Editing a minibinder against a chemotaxis methylesterase

The target is the chemotaxis response regulator protein-glutamate methylesterase from Micromonosporaceae.

Target sequence: MGNDEAIRVLVVDGHQTFAELLGHALAGQPDLQWVGHARTGQEALHLASELSPDVILLDPELSDADGIAIAQLIRVRQPDVRVVILTAREDQGLISRATTFGAAGYISKNGALAEVLNALRTAHGGGMTVSTDIMARLLRSTPPVSVTREGGLTAREDEVLQLMATGLDARAVARRLGISVHTCRGYQKSVLAKLGAHSQLEAVAIATRRGLVRPDHR

Starting binder sequence: SDRATMTARRERDDEGERLRLRIRMESPDGEVDEISVVVPADSPAGHLLILRLMAAAVARNLDLVFALLDQARADGLDLDVEQSGSDGFTVTFR

The predicted pose of the binder on its target:
Amino acid sequence: MGNDEAIRVLVVDGHQTFAELLGHALAGQPDLQWVGHARTGQEALHLASELSPDVILLDPELSDADGIAIAQLIRVRQPDVRVVILTAREDQGLISRATTFGAAGYISKNGALAEVLNALRTAHGGGMTVSTDIMARLLRSTPPVSVTREGGLTAREDEVLQLMATGLDARAVARRLGISVHTCRGYQKSVLAKLGAHSQLEAVAIATRRGLVRPDHR
Amino acid sequence: SDRATMTARRERDDEGERLRLRIRMESPDGEVDEISVVVPADSPAGHLLILRLMAAAVARNLDLVFALLDQARADGLDLDVEQSGSDGFTVTFR
């Protein structure tokens, strides 16, 4: 279908067999149009310029170049083009480098082709898609950060404690933090449990004795 | 029973593009909490933070979400955090 509103897709992938699979998948989609296939970084630069695609689906493992560097160049030259990374290897260094050109998607080749097609649509619409496999790797690669503060409270529990100490009830605390009353009561329950308290007044008294309540001065 | 959805979108304004992550949490009794994290779209560190927040939220690890935000603010990263609950109040942090 020669629909002028179809999303124009350039595929950049050095693996011919996989590109053929993508071509078959795209041909069945009237809202997506395969406008070209580049097997190398040099071909990708040329075809991106010549064809002006809406979205580039890119495997960064290219024989002649660093695919991330190619994507960066394309994005500098054509800032409206969206690039979706499609890779069989989801190492954290690759993902981190792709942030330098603001990738519109991070998709695993190990997933369903339907996920790739939807990522192209989402990228064209201004969204960003990350496949489940890649999210799992991101979580494992996240540098350790402490989730608890002094006294064993989380950041949000500590904020709730400070407001409890000023005499606010759950609704007022929730309003001050921009959270629901349900969520606020969950934090309060956790604060009481962690302090070994049976009431809000007892919790504040215990926390004050332990130096966990900060003075009004900032 | 809790439901969580999230979206990440690029937005444009007079100052340029921004990347917004929305995390929406709905309790079993229908109360809703929403966290939005906004970074400049041309910030690789901000973009990576958004990806890590998405991963933490999918894992339902909200303690990690807030710890990552605290660390990013301590590192001086340019970001805005907006929070709102079912009562309609929205709070913005920098």
């Amino acid at each position: 279908m020669g629909n002028d509103e179809a999303i124009r897709v350039l595929v950049v992938d050095g693996h011919q067999t996989f590109a053929e699979l993508l071509g078959h998948a795209l041909a069945g989609q009237p809202d997506l149009q395969w406008v070209g296939h580049a097997r190398t970084g040099q071909e990708a630069l040329h075809l991106a310029s010549e064809l002006s695609p809406d979205v580039i689906l890119l495997d960064p493992e290219l024989s002649d170049a660093d695919g991330i560097a190619i994507a960066q160049l394309i994005r500098v030259r054509q800032p409206d083009v969206r690039v979706v990374i499609l890779t069989a290897r989801e190492d954290q260094g690759l993902i981190s480098r792709a942030t330098t050109f603001g990738a519109a998607g991070y998709i695993s080749k190990n997933g369903a082709l339907a996920e790739v097609l939807n990522a192209l649509r989402t990228a064209h619409g201004g969204g960003m898609t990350v496949s489940t496999d890649i999210m799992a790797r991101l979580l494992r690669s996240t540098p350790p950060v402490s989730v608890t503060r002094e006294g064993g409270l989380t950041a949000r529990e500590d904020e709730v404690l400070q407001l409890m100490a000023t005499g606010l009830d759950a609704r007022a605390v929730a309003r001050r933090l921009g959270i629901s009353v349900h969520t606020c009561r969950g934090y309060q329950k956790s604060v009481l449990a962690k302090l070994g308290a049976h009431s809000q007044l007892e919790a504040v008294a215990i926390a004050t004795r332990r130096g966990l309540v900060r003075p009004d001065h900032r | 029973s809790d439901r969580a959805t999230m979206t990440a979108r690029r937005e444009r304004d007079d100052e340029g593009e921004r990347l917004r992550l929305r995390i929406r949490m709905e309790s079993p009794d229908g109360e809703v909490d929403e966290i939005s994290v906004v970074v400049p779209a041309d910030s690789p560190a901000g973009h990576l933070l958004i990806l890590r927040l998405m991963a933490a939220a999918v894992a339902r690890n909200l303690d990690l979400v807030f710890a990552l935000l605290d660390q990013a603010r301590a590192d001086g990263l340019d970001l805005d955090v907006e929070q709102s609950g079912s009562d309609g109040f929205t709070v913005t942090f920098r």

All structures and all changes in binding described here are computed predictions, with no measurement to confirm them.

1. Problem: What happens when the starting binder takes Gln71 to Arg and Phe89 to Gly? Solution: The variant is predicted to bind more tightly and becomes the incumbent, the design on which further edits are made. In the binder's second helix, Arg71 rests on target Val145 as the glutamine does. In its fifth strand, Gly89 gives up the ring's packing against target Arg175, while nearby binder Asp87 gains packing and a hydrogen bond to the backbone of target Val181. Removing the ring may let this loop settle closer, though neither edit is tested alone.

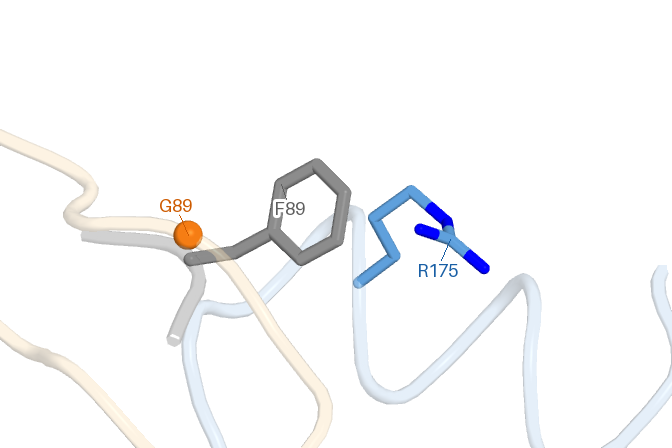
Phe89 to Gly beside target Arg175, with the old side chain gray, the new one orange and the target blue. Here and below, any dashes link polar atoms that lie close in one sampled model; a bond that most other predictions lack is treated as absent in the text.

2. Problem: How does the incumbent respond to Phe66 to His and Phe93 to Tyr? Solution: Predicted binding is about the same, so neither edit is kept. Either ring at binder position 66 lies against target Arg156, and the hydroxyl of Tyr93 adds a hydrogen bond to that arginine. The new bond may only repay the cost of taking both partners away from water.

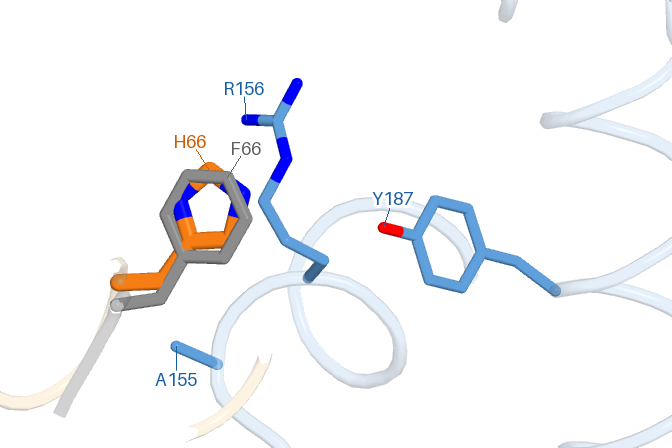
Phe66 to His with target Ala155, Arg156 and Tyr187.

3. Problem: What follows from Ile50 to Met, Leu51 to Ile, Val58 to Gly and Asp63 to Asn? Solution: This variant is predicted to bind much more weakly and is dropped. In the binder's first helix, position 50 still only grazes target Met128, Ile51 trades target Leu138 for Ile95 and Val130, and Gly58 loses target Met135. In the second helix, Asn63 leaves target Thr154 and Asp70 loses its salt bridge to target Arg149. Glycine both removes packing and tends to loosen helices, making it a plausible contributor.

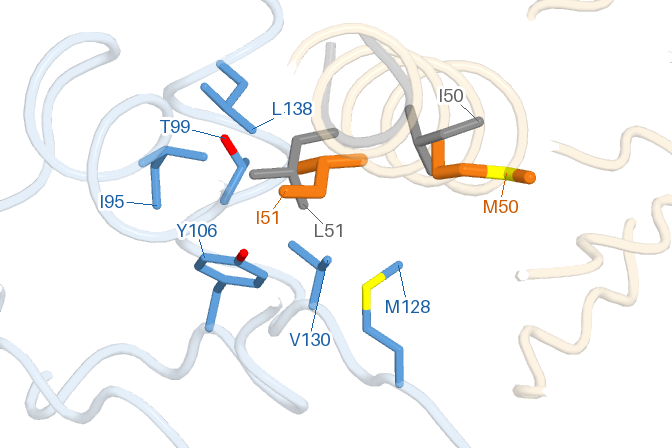
Leu51 to Ile and Ile50 to Met among target Ile95, Tyr106, Met128, Val130 and Leu138.

4. Problem: Where do Glu31 to Asp, Ser36 to Thr, Val58 to Asn and Asp87 to Asn lead? Solution: They give a new incumbent, predicted to bind more tightly. In the binder's third strand, the shorter Asp31 packs against target Ser180 and His182, although the hydrogen bond to the His182 backbone goes. Position 36 has no lasting contact either way, and Asn58 still reaches target Met135. Asn87 stays on target Val181 but loses the hydrogen bond there and a salt bridge to target Arg171. Closer packing, including binder Gln83 on target Ile179, may outweigh these polar losses.

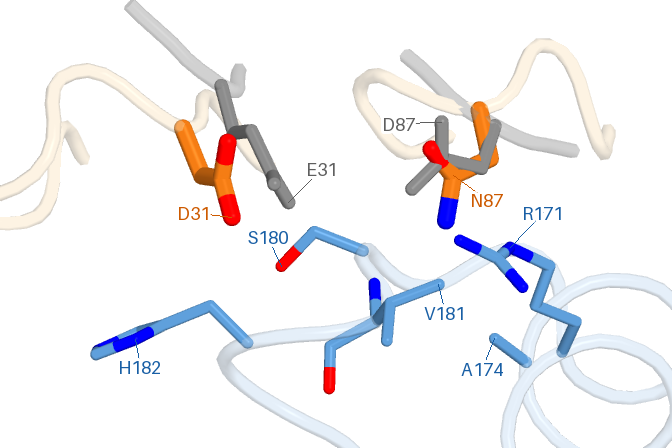
Asp87 to Asn and Glu31 to Asp with target Arg171, Ser180, Val181 and His182.

5. Problem: What is the effect of Asp31 to Thr, Arg52 to Tyr, Ser84 to Gln and Val91 to Tyr? Solution: The incumbent stays, as the variant is predicted to bind more weakly. Binder position 52 swaps target Thr142 and Pro143 for packing on Leu138 and a hydrogen bond to Ser141. The other edited residues all lose their hold on the target stretch from Leu177 to His182, including the backbone pairing of binder Ser84 with target Gly178. That loss probably outweighs what Tyr52 gains.

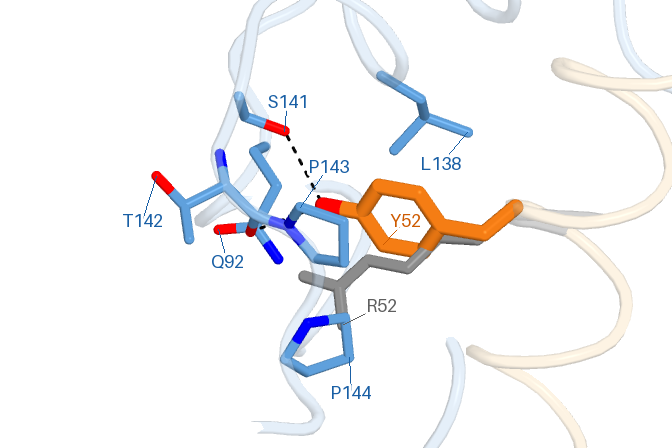
Arg52 to Tyr near target Leu138, Ser141, Thr142 and Pro143, with the old binder overlaid on the variant's pose.

6. Problem: How do Leu19 to Arg and Leu48 to Ala fare together? Solution: With both, the binder is predicted to bind much more weakly, and they are set aside. Binder position 19 shifts a faint contact from target Met128 to Gly102. Leu48 skims target Ser96, Thr99 and Leu138, whereas alanine skims only Thr99. Such light contacts hardly explain the result. The effect may be indirect, since binder Met6 and Ala8 lose their packing on target Met135 and Met128, respectively.

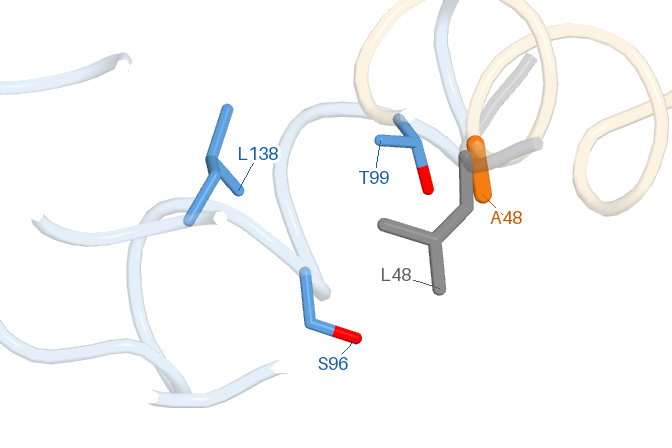
Leu48 to Ala with target Ser96, Thr99 and Leu138.

7. Problem: What comes of Ala8 to Met, Leu48 to Ser and Asp63 to Asn? Solution: The variant is predicted to bind more weakly and is not kept. In the binder's first strand, Met8 lies against target Gly127 and Met128 but lacks alanine's backbone hydrogen bond to Met128. Ser48 merely brushes target Thr99, and binder Ala55 loses target Leu139. Asn63 moves from target Val147 and Thr154 to a hydrogen bond with Tyr187, which apparently cannot offset the lost strand pairing and helix packing.

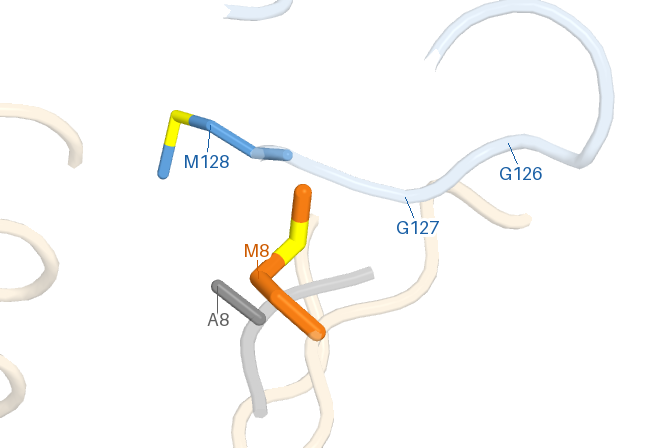
Ala8 to Met beside target Gly126, Gly127 and Met128.

8. Problem: What if the edits are Asn61 to Pro, Ser84 to Arg, Asn87 to Gly and Val91 to Ser? Solution: Predicted to bind far more weakly, this variant is discarded. Binder position 61 stays clear of the target. Arg84 loses the backbone pairing with target Gly178, while Gly87 exchanges packing on target Val181 for a backbone bond to Ile179. Ser91 replaces valine's packing on target Leu177 and Gly178 with hydrogen bonds to Arg156 and the Leu177 backbone. These bonds seem a poor substitute for the original fit, though proline could also strain its loop.

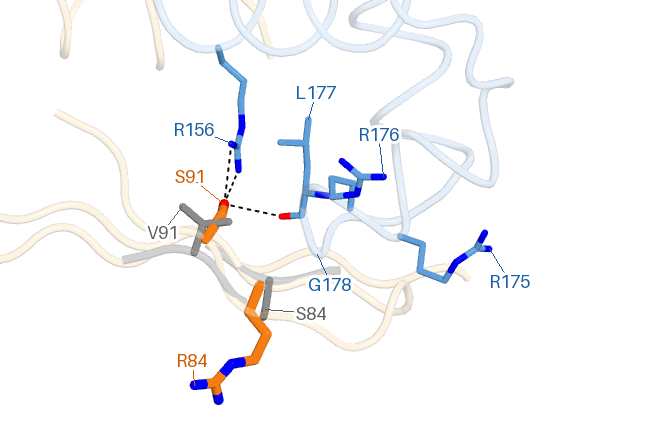
Val91 to Ser and Ser84 to Arg with target Arg156, Leu177 and Gly178.

9. Problem: How does a variant with Arg52 to Leu, Phe66 to Tyr, Asn87 to Glu and Val91 to Leu compare? Solution: It is predicted to bind much more weakly, leaving the incumbent in place. In the incumbent, Arg52 meets target Thr142 and Pro143, Phe66 meets target Arg156, Asn87 meets target Val181, and Val91 meets target Leu177 and Gly178. The variant cannot be placed reliably on the target, so its contacts offer no explanation.

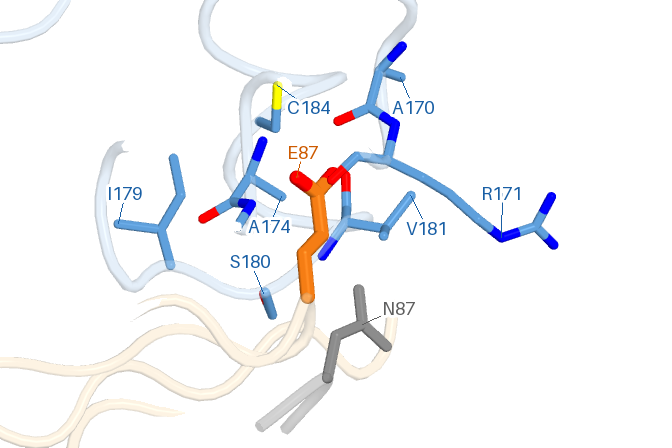
Asn87 to Glu near target Arg171, Arg175 and Val181, with the variant overlaid on the incumbent's pose.

10. Problem: What do Asp31 to Ser, Leu51 to Phe, Ala67 to Thr and Asn87 to His do? Solution: The resulting binder is predicted to bind far more weakly and is dropped. Ser31 only grazes target Ser180 and His182, Thr67 loses target Val147, and His87 leaves target Val181. Phe51 packs against target Thr99, Met128 and Val130 but no longer Tyr106, and binder His47 loses its hydrogen bond to that tyrosine. The larger ring may disturb the seating of the first helix.

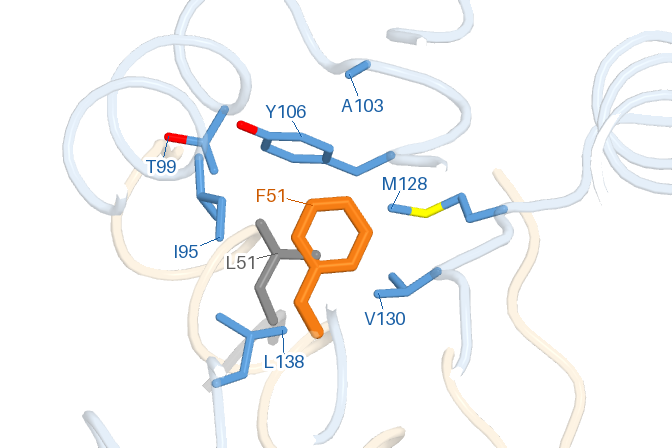
Leu51 to Phe among target Thr99, Tyr106, Met128 and Val130.

11. Problem: What results from Asp33 to Leu, Ala56 to Met and Asn58 to Gly? Solution: The incumbent holds, since this variant is predicted to bind much more weakly. Binder Asp33 hydrogen bonds to the backbone and side chain of target Ser180 and to Thr183, at the start of a helix, where a carboxylate is typically welcome. Leucine can make none of these bonds. Gly58 also loses target Met135, and the new packing of Met56 on target Leu139 and Thr142 appears too little to compensate.

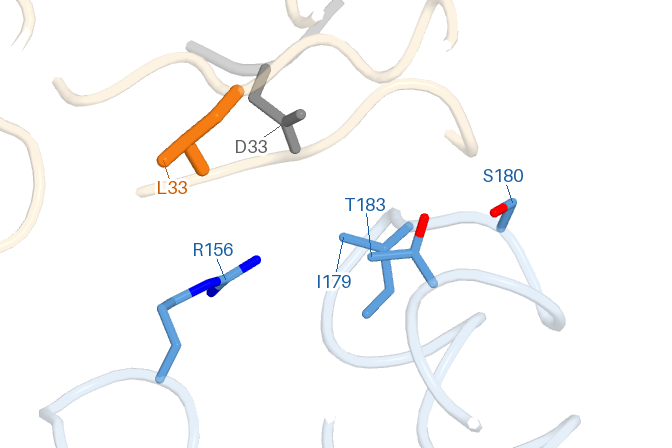
Asp33 to Leu with target Arg156, Ile179, Ser180 and Thr183.

12. Problem: How does the binder take Met6 to Tyr, Arg9 to Tyr and Ala67 to Phe? Solution: It is predicted to bind more weakly, so none is carried forward. Tyr6 keeps the contact with target Met135, but Tyr9 loses arginine's hydrogen bond to the backbone of target Gly125 and most of its packing on Gly126 and Gly127. Phe67 retains target Val145 while losing Val147. The rings seem to add bulk without finding new partners.

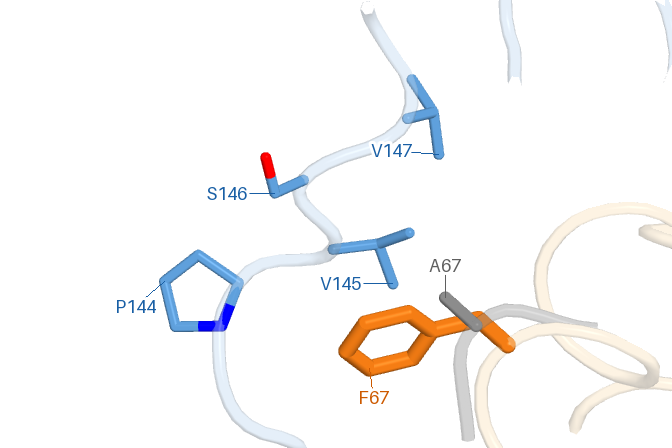
Ala67 to Phe beside target Pro144, Val145, Ser146 and Val147.

13. Problem: What happens with Ser27 to Asp, Leu48 to Gln, Ala55 to Ile and Leu68 to Lys? Solution: This combination is predicted to bind far more weakly and is rejected. In the incumbent, Ser27 touches target His182, Leu48 sits at the rim of the interface, Ala55 nestles against target Met135 and Leu139, and Leu68 meets target Val145. Crowding at position 55 or lost hydrophobic character at 48 and 68 could matter, but there is no trustworthy model of the new complex to check.

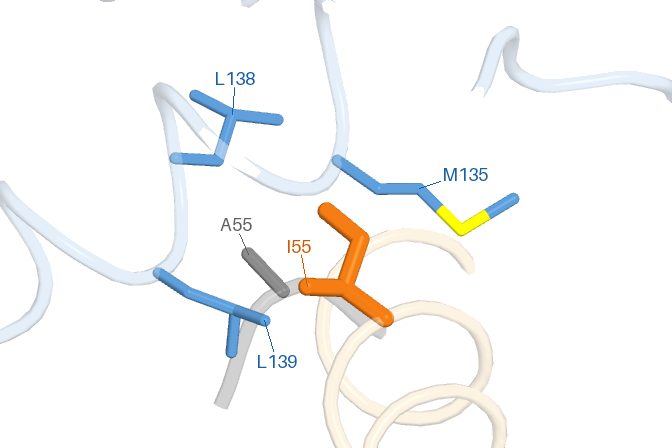
Ala55 to Ile with target Met135, Leu138 and Leu139.

14. Problem: What do Phe66 to His and Phe93 to Tyr do on the present incumbent? Solution: Predicted binding is essentially unchanged, and the incumbent stays. As in variant 2, His66 preserves the packing on target Arg156 and Tyr93 adds a hydrogen bond to it. On two backgrounds, then, the pair brings an extra bond without a clear benefit.

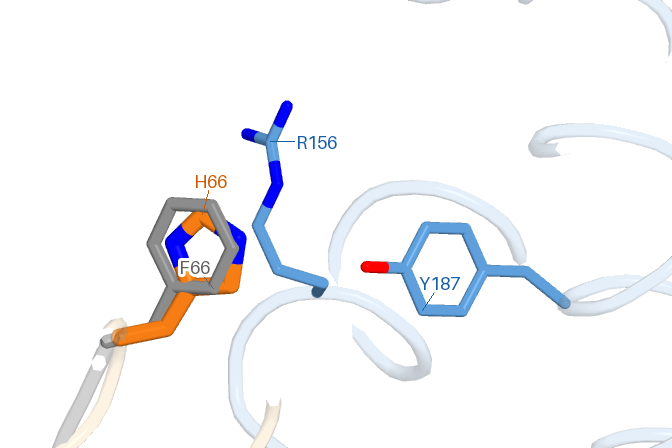
Phe66 to His with target Arg156 and Tyr187.

15. Problem: Where do Leu48 to Glu, Ile50 to Val, Met54 to Glu and Leu68 to Ala take the design? Solution: It is predicted to bind much more weakly, and the edits are abandoned. The binder sits differently, with none of the four positions in lasting contact. Gone are the packing of binder Met54 on target Val130 and of Leu68 on target Val145. Two carboxylates on a largely hydrophobic helix face would be costly to bury, which may explain the move.

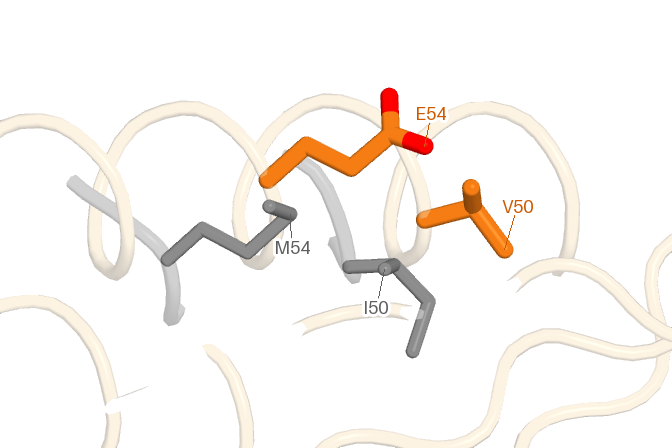
Met54 to Glu and Ile50 to Val, with the old binder overlaid on the variant's pose and no target residue within drawing range.

16. Problem: What follows from Arg9 to His, Arg10 to Val, Leu51 to Lys and Ser86 to Gly? Solution: The variant, predicted to bind far more weakly, is not kept. The incumbent's two arginines hydrogen bond to the target backbone at Gly102, Gly125 and Gly126, Leu51 covers target Tyr106, Met128 and Leu138, and Ser86 brushes target Ser180. No dependable pose emerges for the variant. Valine removes a positive charge near target Arg75 and Arg82, but any relief is perhaps swamped by lost bonds or by lysine facing a hydrophobic patch.

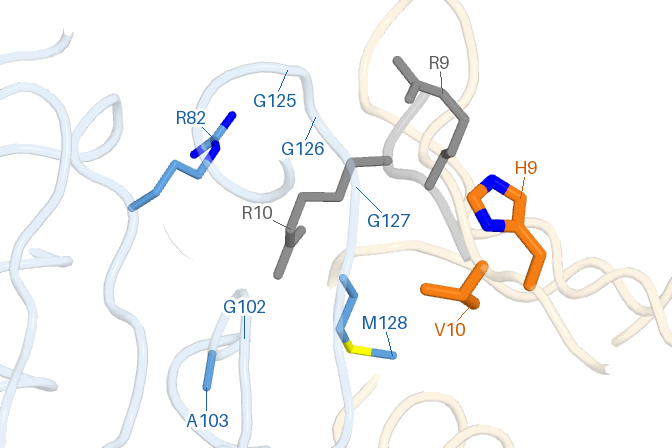
Arg10 to Val and Arg9 to His near target Arg82, Gly102, Gly125 and Gly126, with the variant overlaid on the incumbent's pose.

17. Problem: What is the effect of Asp2 to Met, Leu19 to Arg and Ile35 to Thr? Solution: This variant is predicted to bind more tightly and takes over as incumbent. The edited residues explain little directly: Met2 now grazes target His182, Arg19 brushes target Gly102 and Ala103 as well as Met128, and position 35 remains out of contact. Elsewhere, binder His47 gains packing on target Ala103 and Tyr106, and binder Phe66 on target Tyr187, while some packing on target Leu138, Val145 and Val147 goes. A subtle reseating may be responsible. Arg19 also appears in variant 6, which points suspicion there toward Leu48 to Ala.

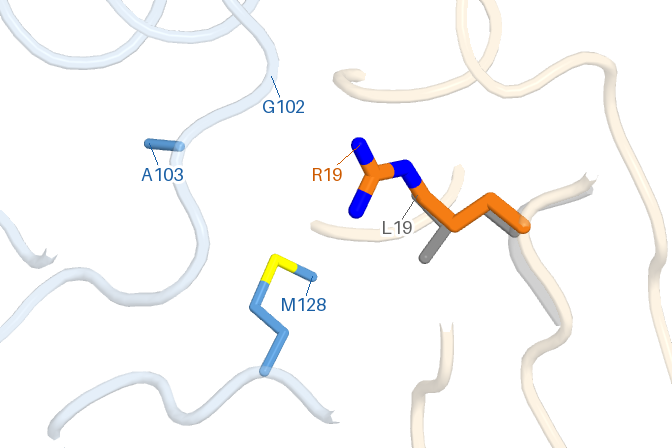
Leu19 to Arg with target Gly102, Ala103 and Met128.

18. Problem: How do Asp31 to Asn, Ala55 to Val and Arg71 to Tyr fare? Solution: Together they yield a binder predicted to bind much more weakly, so the incumbent stands. Before the edits, Asp31 packs against target Ser180 and His182 and bonds to the His182 backbone, Ala55 meets target Met135 and Leu139, and Arg71 skims target Val145. The variant's placement is too uncertain to read. As in variant 13, a branched residue at position 55 may crowd the interface, though losing the charge at 31 could also count.

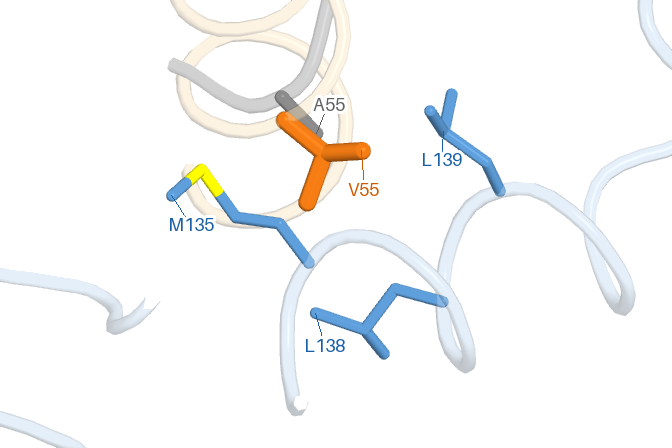
Ala55 to Val with target Met135, Leu138 and Leu139.

The best design overall is variant 17, which also carries the edits of variants 1 and 4. It is predicted to bind much more tightly than the starting binder, and its interface is modelled with confidence.

Final binder sequence: SMRATMTARRERDDEGERRRLRIRMESPDGDVDETTVVVPADSPAGHLLILRLMAAANARNLDLVFALLDRARADGLDLDVEQSGSNGGTVTFR

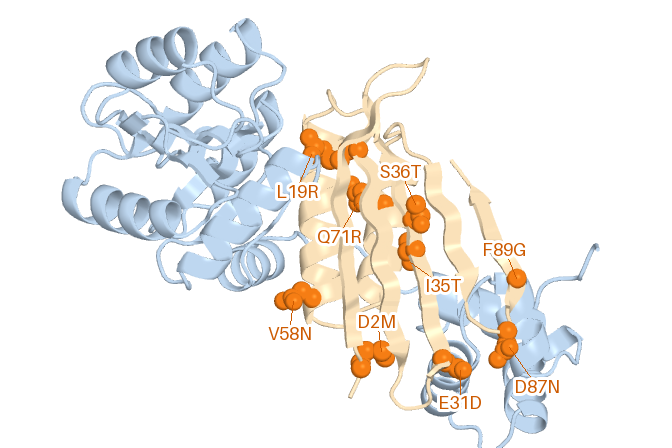
The final complex, with the target pale blue, the binder pale orange and side chains that differ from the start as orange spheres.

The predictions favor a binder that holds two regions of this target, although preferences at single positions are inferred from edits made in groups. Around target Tyr106, Met128 and Met135, they favor a closely fitted helix: binder His47 for packing and a hydrogen bond, Leu51 and Met54 for hydrophobic contact, a small Ala55, and a side chain such as Asn at 58 that reaches the target. Leu48 seems worth keeping despite its light contacts. Alongside, binder Ala8, Arg9 and Arg10 bond to the target backbone.

Around target Arg175 to Thr183, the predictions favor short carboxylates at binder positions 31 and 33, backbone pairing through Ser84, Gly85 and Gly89, and a compact hydrophobic Val91. A ring at binder position 66 covers nearby target Arg156. The predictions disfavor variants that put charge on the first helix's hydrophobic face, reshape Leu51, enlarge Ala55, place glycine at 58, or give up established packing and backbone pairing for scattered new hydrogen bonds.